# Fitting a minibinder to an Imm7 family immunity protein

How does a small protein grip a surface that is both oily and charged? This site, on an Imm7 family immunity protein from Actinomycetes, is mostly helical and mixes leucine, valine and phenylalanine with acidic and basic side chains. Covering nonpolar groups is generally favorable, but taking water away from a charge is costly unless a partner replaces it.

The target sequence: MYEFHGWFSLAQNAEESDAGQLRSIVDKLAELVGELRFSTVSAEIKWLNGECFLLLNGLANRSRDEVAAMSGVLEFVTRHLPGSFGILYERDDETSAPPGPNSFRVQVMARGAITERPDPFLSPCRPLIED

The starting binder, 68 residues long: NDDDDDEEDERIIERAMLAVASFLLESDSPESRESVRDAAAIWLALVKAGRMSPQRFEERILRFISSQ

Backbone model:
Amino acid sequence: MYEFHGWFSLAQNAEESDAGQLRSIVDKLAELVGELRFSTVSAEIKWLNGECFLLLNGLANRSRDEVAAMSGVLEFVTRHLPGSFGILYERDDETSAPPGPNSFRVQVMARGAITERPDPFLSPCRPLIED
Amino acid sequence: NDDDDDEEDERIIERAMLAVASFLLESDSPESRESVRDAAAIWLALVKAGRMSPQRFEERILRFISSQ
């Protein structure tokens, strides 16, 4: 299972923003993410008080290819909306990569890039059941 | 086992990717080329994940190209 939860504040540039250009780029993003909406996956774009947010949540069975699609969406945002910032918590319960299958990886979007950062506030999101 | 459905699926995907390649060669807009490249990569990943059919992939690709 691949689990993810995140939000991103979308902005064309950190220094200035053209509302018409932002909406044009966001319309393209909406087309791209429209195919990510399944019964177990939510990808929403919301305009709230003049600001635009991308919200991603899901629990899916095909972690490898769905992660690749999610990564592609986030790369689109970093390339076309470099003023954007936000955070995505993700977990793959079949992974052998750190931090392991019972912990979230934390991806931070800022300054046109996505970087993995430790999360000092979260313990493992699911307890291990030991027999 | 490859059956007729798998061969048709591959043909549909190849046809869509040829349309992408043609657009990338002919477009004068770096932004449009990058957007189409991104769409192809994202939606192809969804096809591999079983979340998008090859037919829908082609439909969406052609529509996205024509909107550029």

All structures and changes in binding described here are computed predictions, not experimental observations. Each round makes substitutions in the parent sequence, the best binder so far, which is replaced only when a variant is predicted to bind better.

## Round 1

What happens if the binder takes W43L+K48R? Predicted affinity falls sharply. In the parent's helix 2, W43 rests against target L32 and E35 and hydrogen bonds to the L32 backbone, while K48 meets target D65. Leucine is smaller and cannot make that bond, but the variant has no reliable placement to show which substitution is responsible.

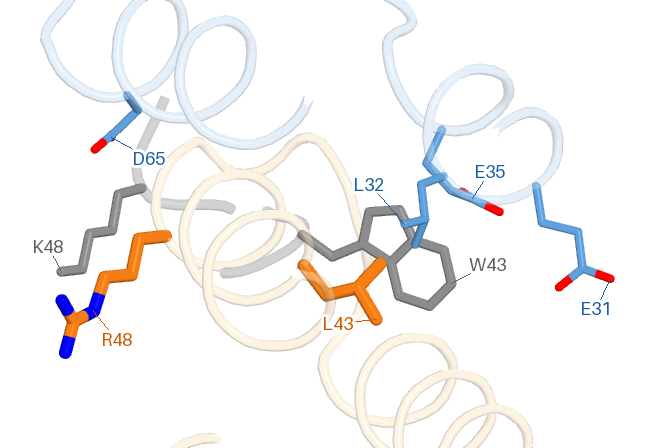
W43L+K48R near target E31, L32, E35 and D65, with old side chains gray, new ones orange and target residues blue. Dashes in these pictures mark polar contacts in a single prediction; some don't hold up in repeat predictions, and the text doesn't count them.

## Round 2

How does E34K+R56Y fare? It is predicted to impair binding severely. Binder E34 lies against target H80, and binder R56, in helix 3, forms a salt bridge with target E35. The new contacts are uncertain, so either the charge reversal or the removal of the arginine could be to blame.

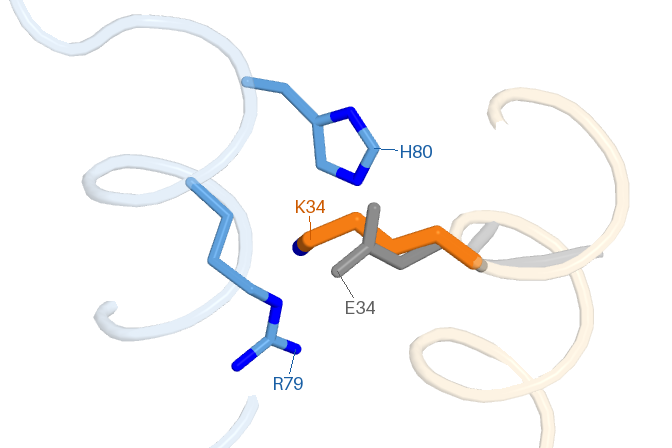
E34K, overlaid on the parent's pose, with target R79 and H80.

## Round 3

What does I42K do on its own? The modelled interaction gets much weaker, with no dependable bound arrangement. Binder I42 reaches from helix 2 into a nonpolar patch of target L32, A69, G72 and V73. Lysine would probably bury a charge there without a partner.

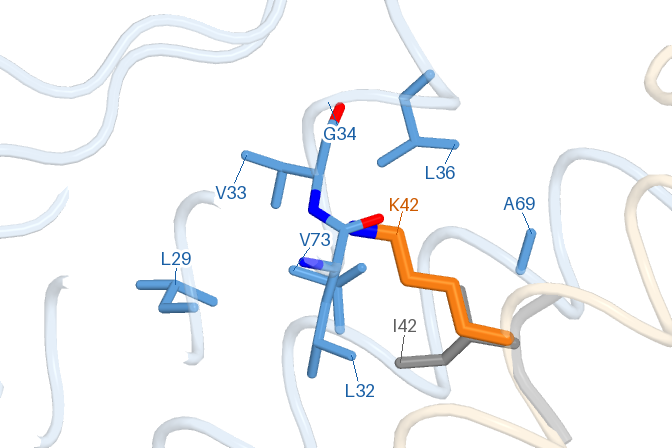
I42K, superimposed on the parent's pose, among target residues including L32, A69 and V73.

## Round 4

And two threonines, S35T+Q68T? Predicted binding is far weaker. Binder S35 only grazes target K28, F76 and H80, while the terminal Q68 hydrogen bonds to target K28. Threonine might strain helix 2 at the first position or fall short at the second, but the variant's geometry is too uncertain to tell.

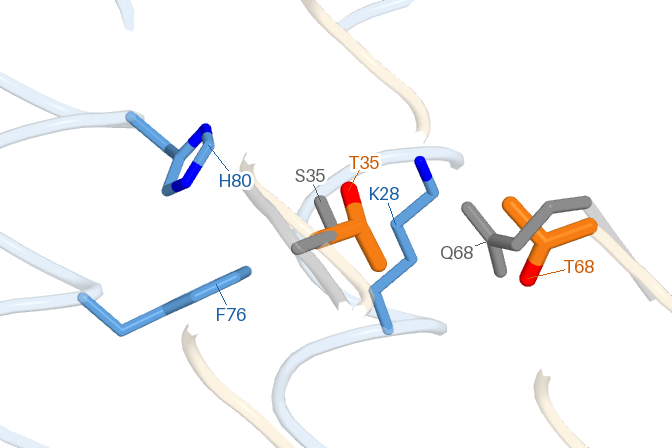
S35T+Q68T on the parent's pose, beside target K28, F76 and H80.

## Round 5

Which way does A45E+R56N move things? Predicted affinity decreases greatly, and the binder's position becomes unclear. Its small A45 sits against target A69, where a longer, charged glutamate may fit poorly. Asparagine also cannot keep the salt bridge from binder R56 to target E35, so both substitutions are suspects.

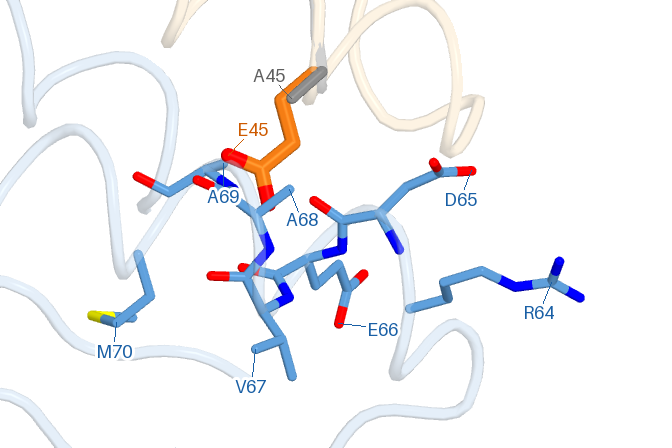
A45E, laid over the parent's pose, with target D65, A68 and A69.

## Round 6

What should we expect from E34D+R51M? The pair is predicted to impair binding heavily. From a binder loop, R51 leans on target F38 and pairs with target E66. Methionine lacks the charge for that pairing, and aspartate shortens the side chain facing target H80. No trustworthy complex emerges to separate these possibilities.

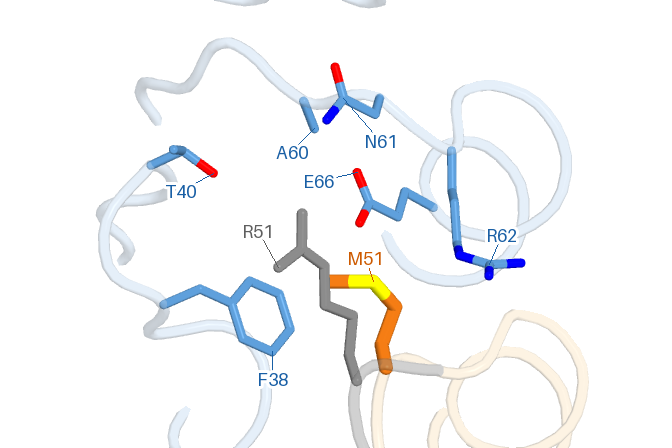
R51M, overlaid on the parent's pose, near target F38 and E66.

## Round 7

How about D38E+M52Q? Predicted binding is much weaker, with the new contacts unresolved. Binder D38 touches target F76, forms a salt bridge with R79 and hydrogen bonds to H80. An extra methylene could misalign that network, although the swap of binder M52, which lies against target E35, may also contribute.

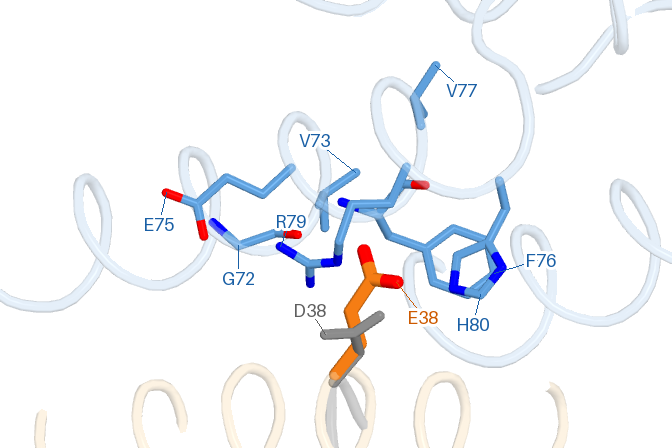
D38E on the parent's pose, with target F76, R79 and H80.

## Round 8

Does trading one positive residue for another, R60K, matter? Predicted affinity rises. In the binder's helix 3, R60 forms a salt bridge with target E35, whereas K60 bridges to both E31 and E35. The charge is unchanged, so the benefit probably comes from placing it where two carboxylates can share it. K60 joins the parent sequence.

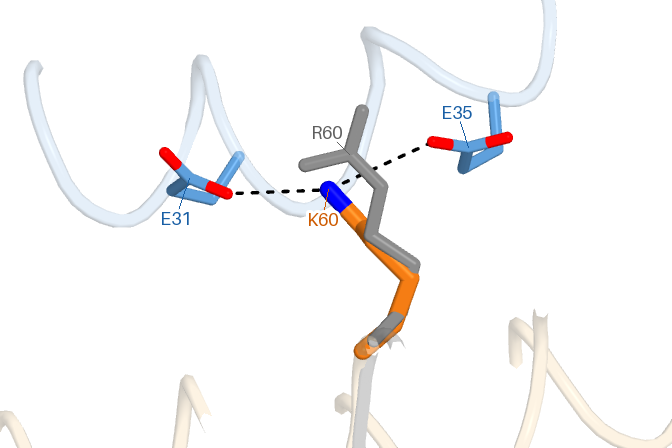
R60K with target E31 and E35.

## Round 9

What follows from I42T+K60V? The modelled interaction gets far weaker, and no convincing fit remains. Threonine offers less nonpolar surface than binder I42 to target L32, A69, G72 and V73. Valine cannot make the salt bridges from binder K60 to target E31 and E35. Either loss could matter.

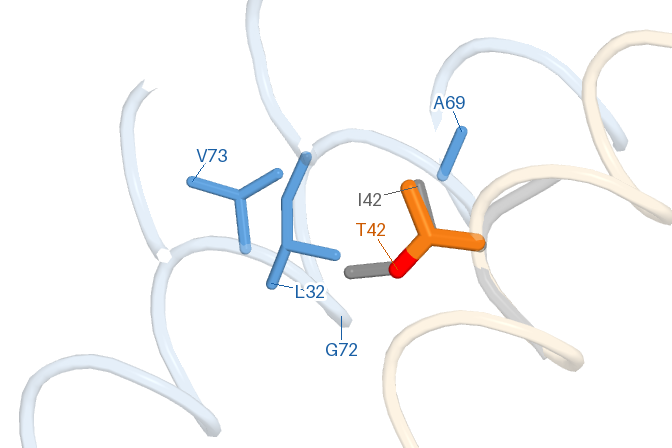
I42T, superimposed on the parent's pose, with target L32, A69, G72 and V73.

## Round 10

What about M52R alone? Predicted affinity falls steeply, leaving the bound geometry in doubt. Binder loop residue M52 rests on target E35, so arginine might look like a natural partner. But binder R56 and K60 already pair with that glutamate, and a nonpolar side chain may suit this spot better, which would also fit the glutamine in round 7.

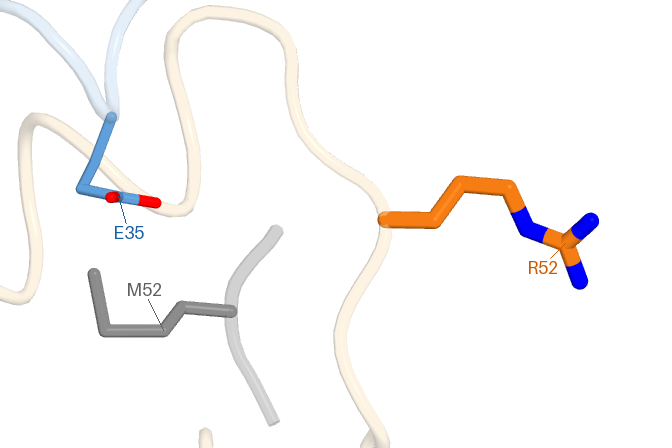
M52R on the parent's pose, beside target E35.

## Round 11

Where does S35D+A49K lead? Predicted binding is far weaker. Binder S35 skims target K28, F76 and H80, and binder A49 sits against target D65. A lysine near that aspartate could attract it yet lack room. Without a credible placement for the variant, the cause stays open.

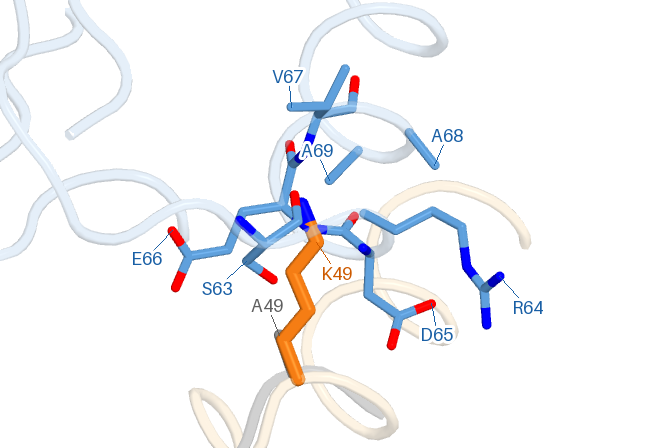
A49K, laid over the parent's pose, near target S63, D65 and E66.

## Round 12

How does the binder respond to E34N+R56L? Its predicted affinity decreases sharply. In this parent, E34 only brushes target R79 and H80, while R56 pairs with target E35. Both replacements are neutral, so lost electrostatic attraction is a plausible cause, though the new contacts cannot be assigned.

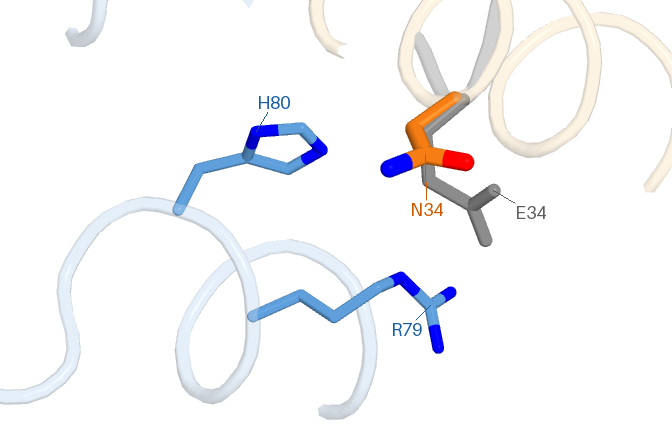
E34N, overlaid on the parent's pose, with target R79 and H80.

## Round 13

What comes of W43F+A45S? Together they are predicted to improve binding. Binder F43 still lies against target L32 and E35, giving up tryptophan's contact with E31 and hydrogen bond to the L32 backbone. Binder S45 meets target A69 as alanine does.

Elsewhere, binder K60 gains a hydrogen bond to the target E31 backbone, while binder I42 and L46 lose touch with target L32 and L36, respectively. The interface seems to resettle, and neither substitution can take sole credit. Both are carried forward.

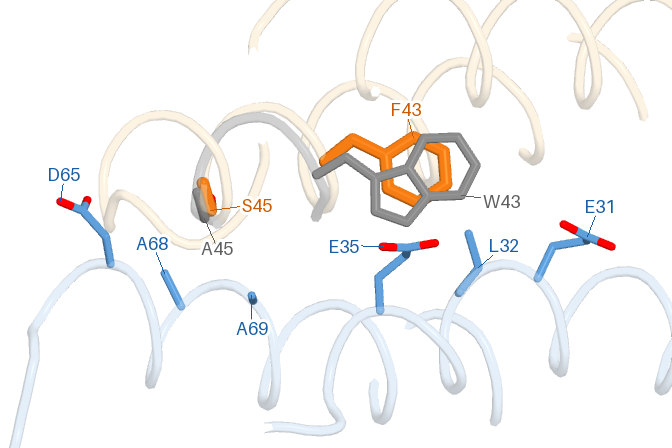
W43F+A45S with target E31, L32, E35, D65, A68 and A69.

## Round 14

What is the effect of K48R+S67M? The modelled interaction gets stronger. Binder R48 keeps lysine's contact with target D65. Near the end of helix 3, S67 has no lasting contact with the target, but M67 reaches target D27, K28 and E31, and binder F64 now also touches target F76. Methionine plausibly covers the carbon portions of those charged side chains. Both substitutions enter the parent sequence.

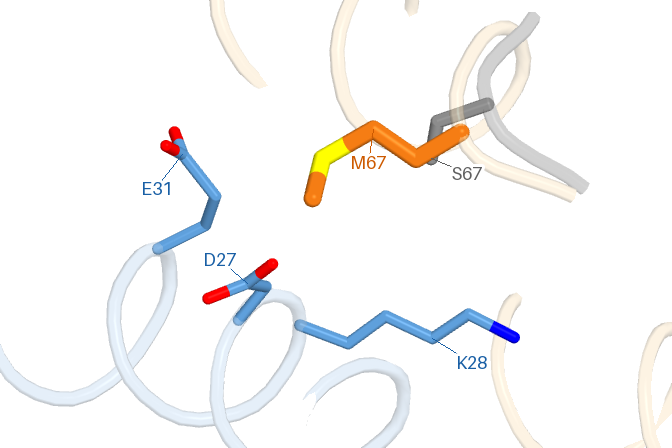
S67M with target D27, K28 and E31.

## Round 15

How does E34W+F64I compare? Predicted affinity falls a long way, and the complex is poorly defined. Binder E34 now forms a salt bridge with target R79, which tryptophan cannot do. Binder F64 spans target K28, L32 and F76, a stretch that isoleucine may be too small to cover.

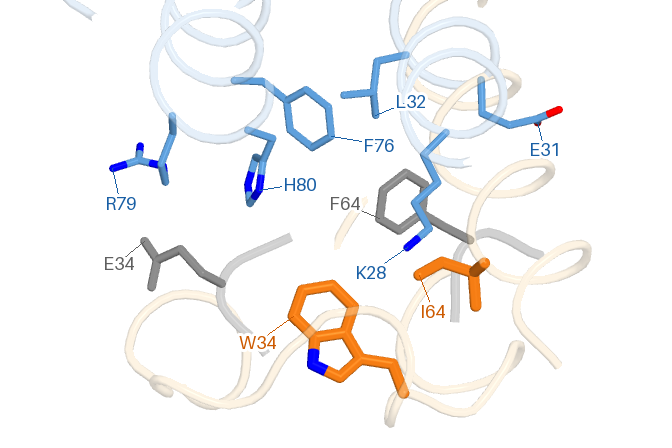
E34W+F64I on the parent's pose, with target K28, L32, F76, R79 and H80.

## Round 16

What does a larger nonpolar side chain, L46F, bring? Predicted binding is much weaker. In helix 2, binder L46 touches target E35 and A69. F46 keeps both and adds target L36 and F38, but binder I42 loses its contact with target A69. The ring may wedge the helix away, so extra contacts at one position need not help the whole.

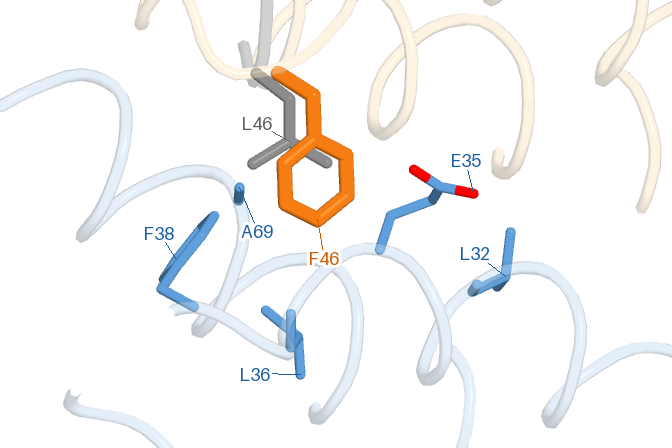
L46F among target L32, E35, L36, F38 and A69.

## Round 17

And A49R+R63Q? This combination is predicted to impair binding greatly, with no clear docking position. Arginine may crowd the spot where binder A49 meets target D65, as lysine might in round 11. Glutamine also removes the charge with which binder R63, in helix 3, pairs with target E31.

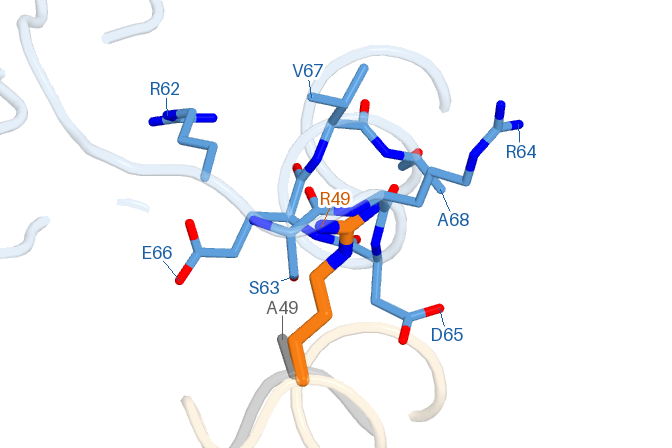
A49R, superimposed on the parent's pose, near target S63, D65 and E66.

## Round 18

What if R48K restores the original lysine? Predicted affinity is essentially unchanged, and the parent sequence keeps R48. Either side chain rests against target D65. This points to S67M as the source of the gain in round 14, and suggests, across different backgrounds, that W43L drives the loss in round 1.

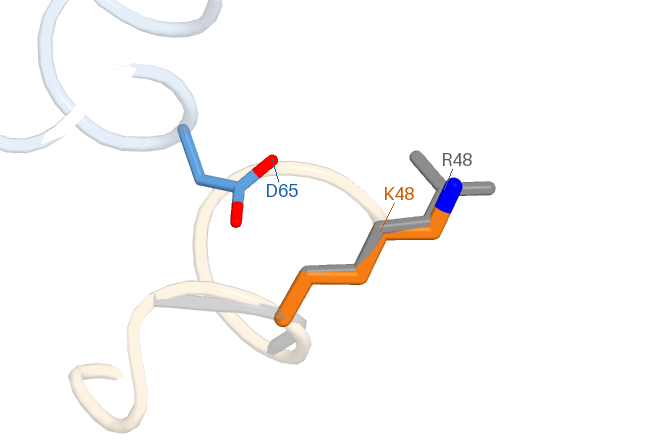
R48K beside target D65.

## Round 19

How does an amide in place of an acid, D38N, behave? The modelled interaction gets far weaker, and the binder cannot be placed with confidence. Binder D38 engages target F76, R79 and H80. Asparagine is similar in size but cannot form the salt bridge to R79, which suggests that the charge matters.

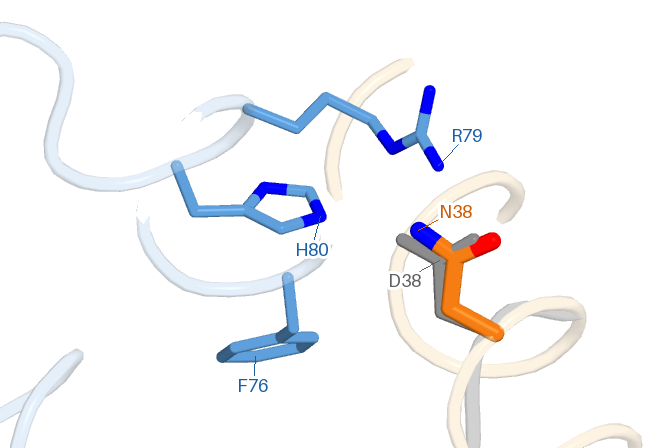
D38N, overlaid on the parent's pose, with target F76, R79 and H80.

## What does this target want?

The best design carries W43F+A45S+K48R+R60K+S67M. Its predicted binding is far stronger than that of the starting binder, and its interface is modelled with confidence.

Its sequence: NDDDDDEEDERIIERAMLAVASFLLESDSPESRESVRDAAAIFLSLVRAGRMSPQRFEEKILRFISMQ

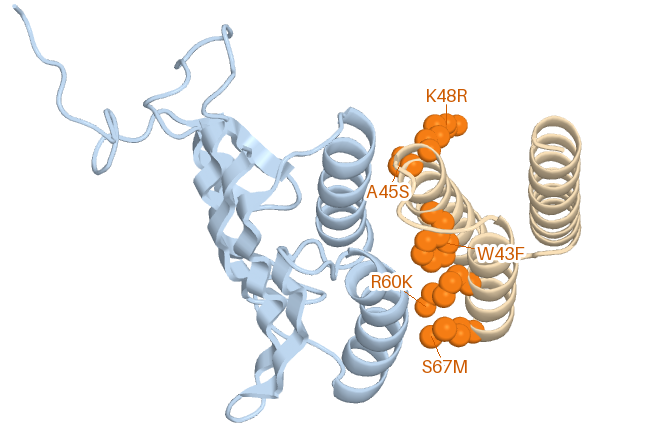
The whole final complex, with the target pale blue, the binder pale orange and side chains that differ from the start as orange spheres.

The predictions favor nonpolar side chains of closely matched size on the binder's helices 2 and 3. I42 covers target A69, G72 and V73, L46 meets target E35 and A69, and the aromatic F43 and F64 both rest on target L32. M67 extends the interface to target D27, K28 and E31.

Around these, they favor complementary charges. The binder's acidic E34 and D38 face target R79 and H80. Its basic R56, K60 and R63 serve the target's E31 and E35 pair, with lysine preferred to arginine at 60, and its R51 pairs with target E66. Binder position 48 accepts lysine or arginine.

The clearest things to avoid in the binder, each predicted to be costly alone, are lysine at 42, phenylalanine at 46, arginine at 52 and asparagine at 38. The predictions also discourage long charged side chains at 45 and 49 and removal of the other salt bridges, although that evidence comes only from paired substitutions.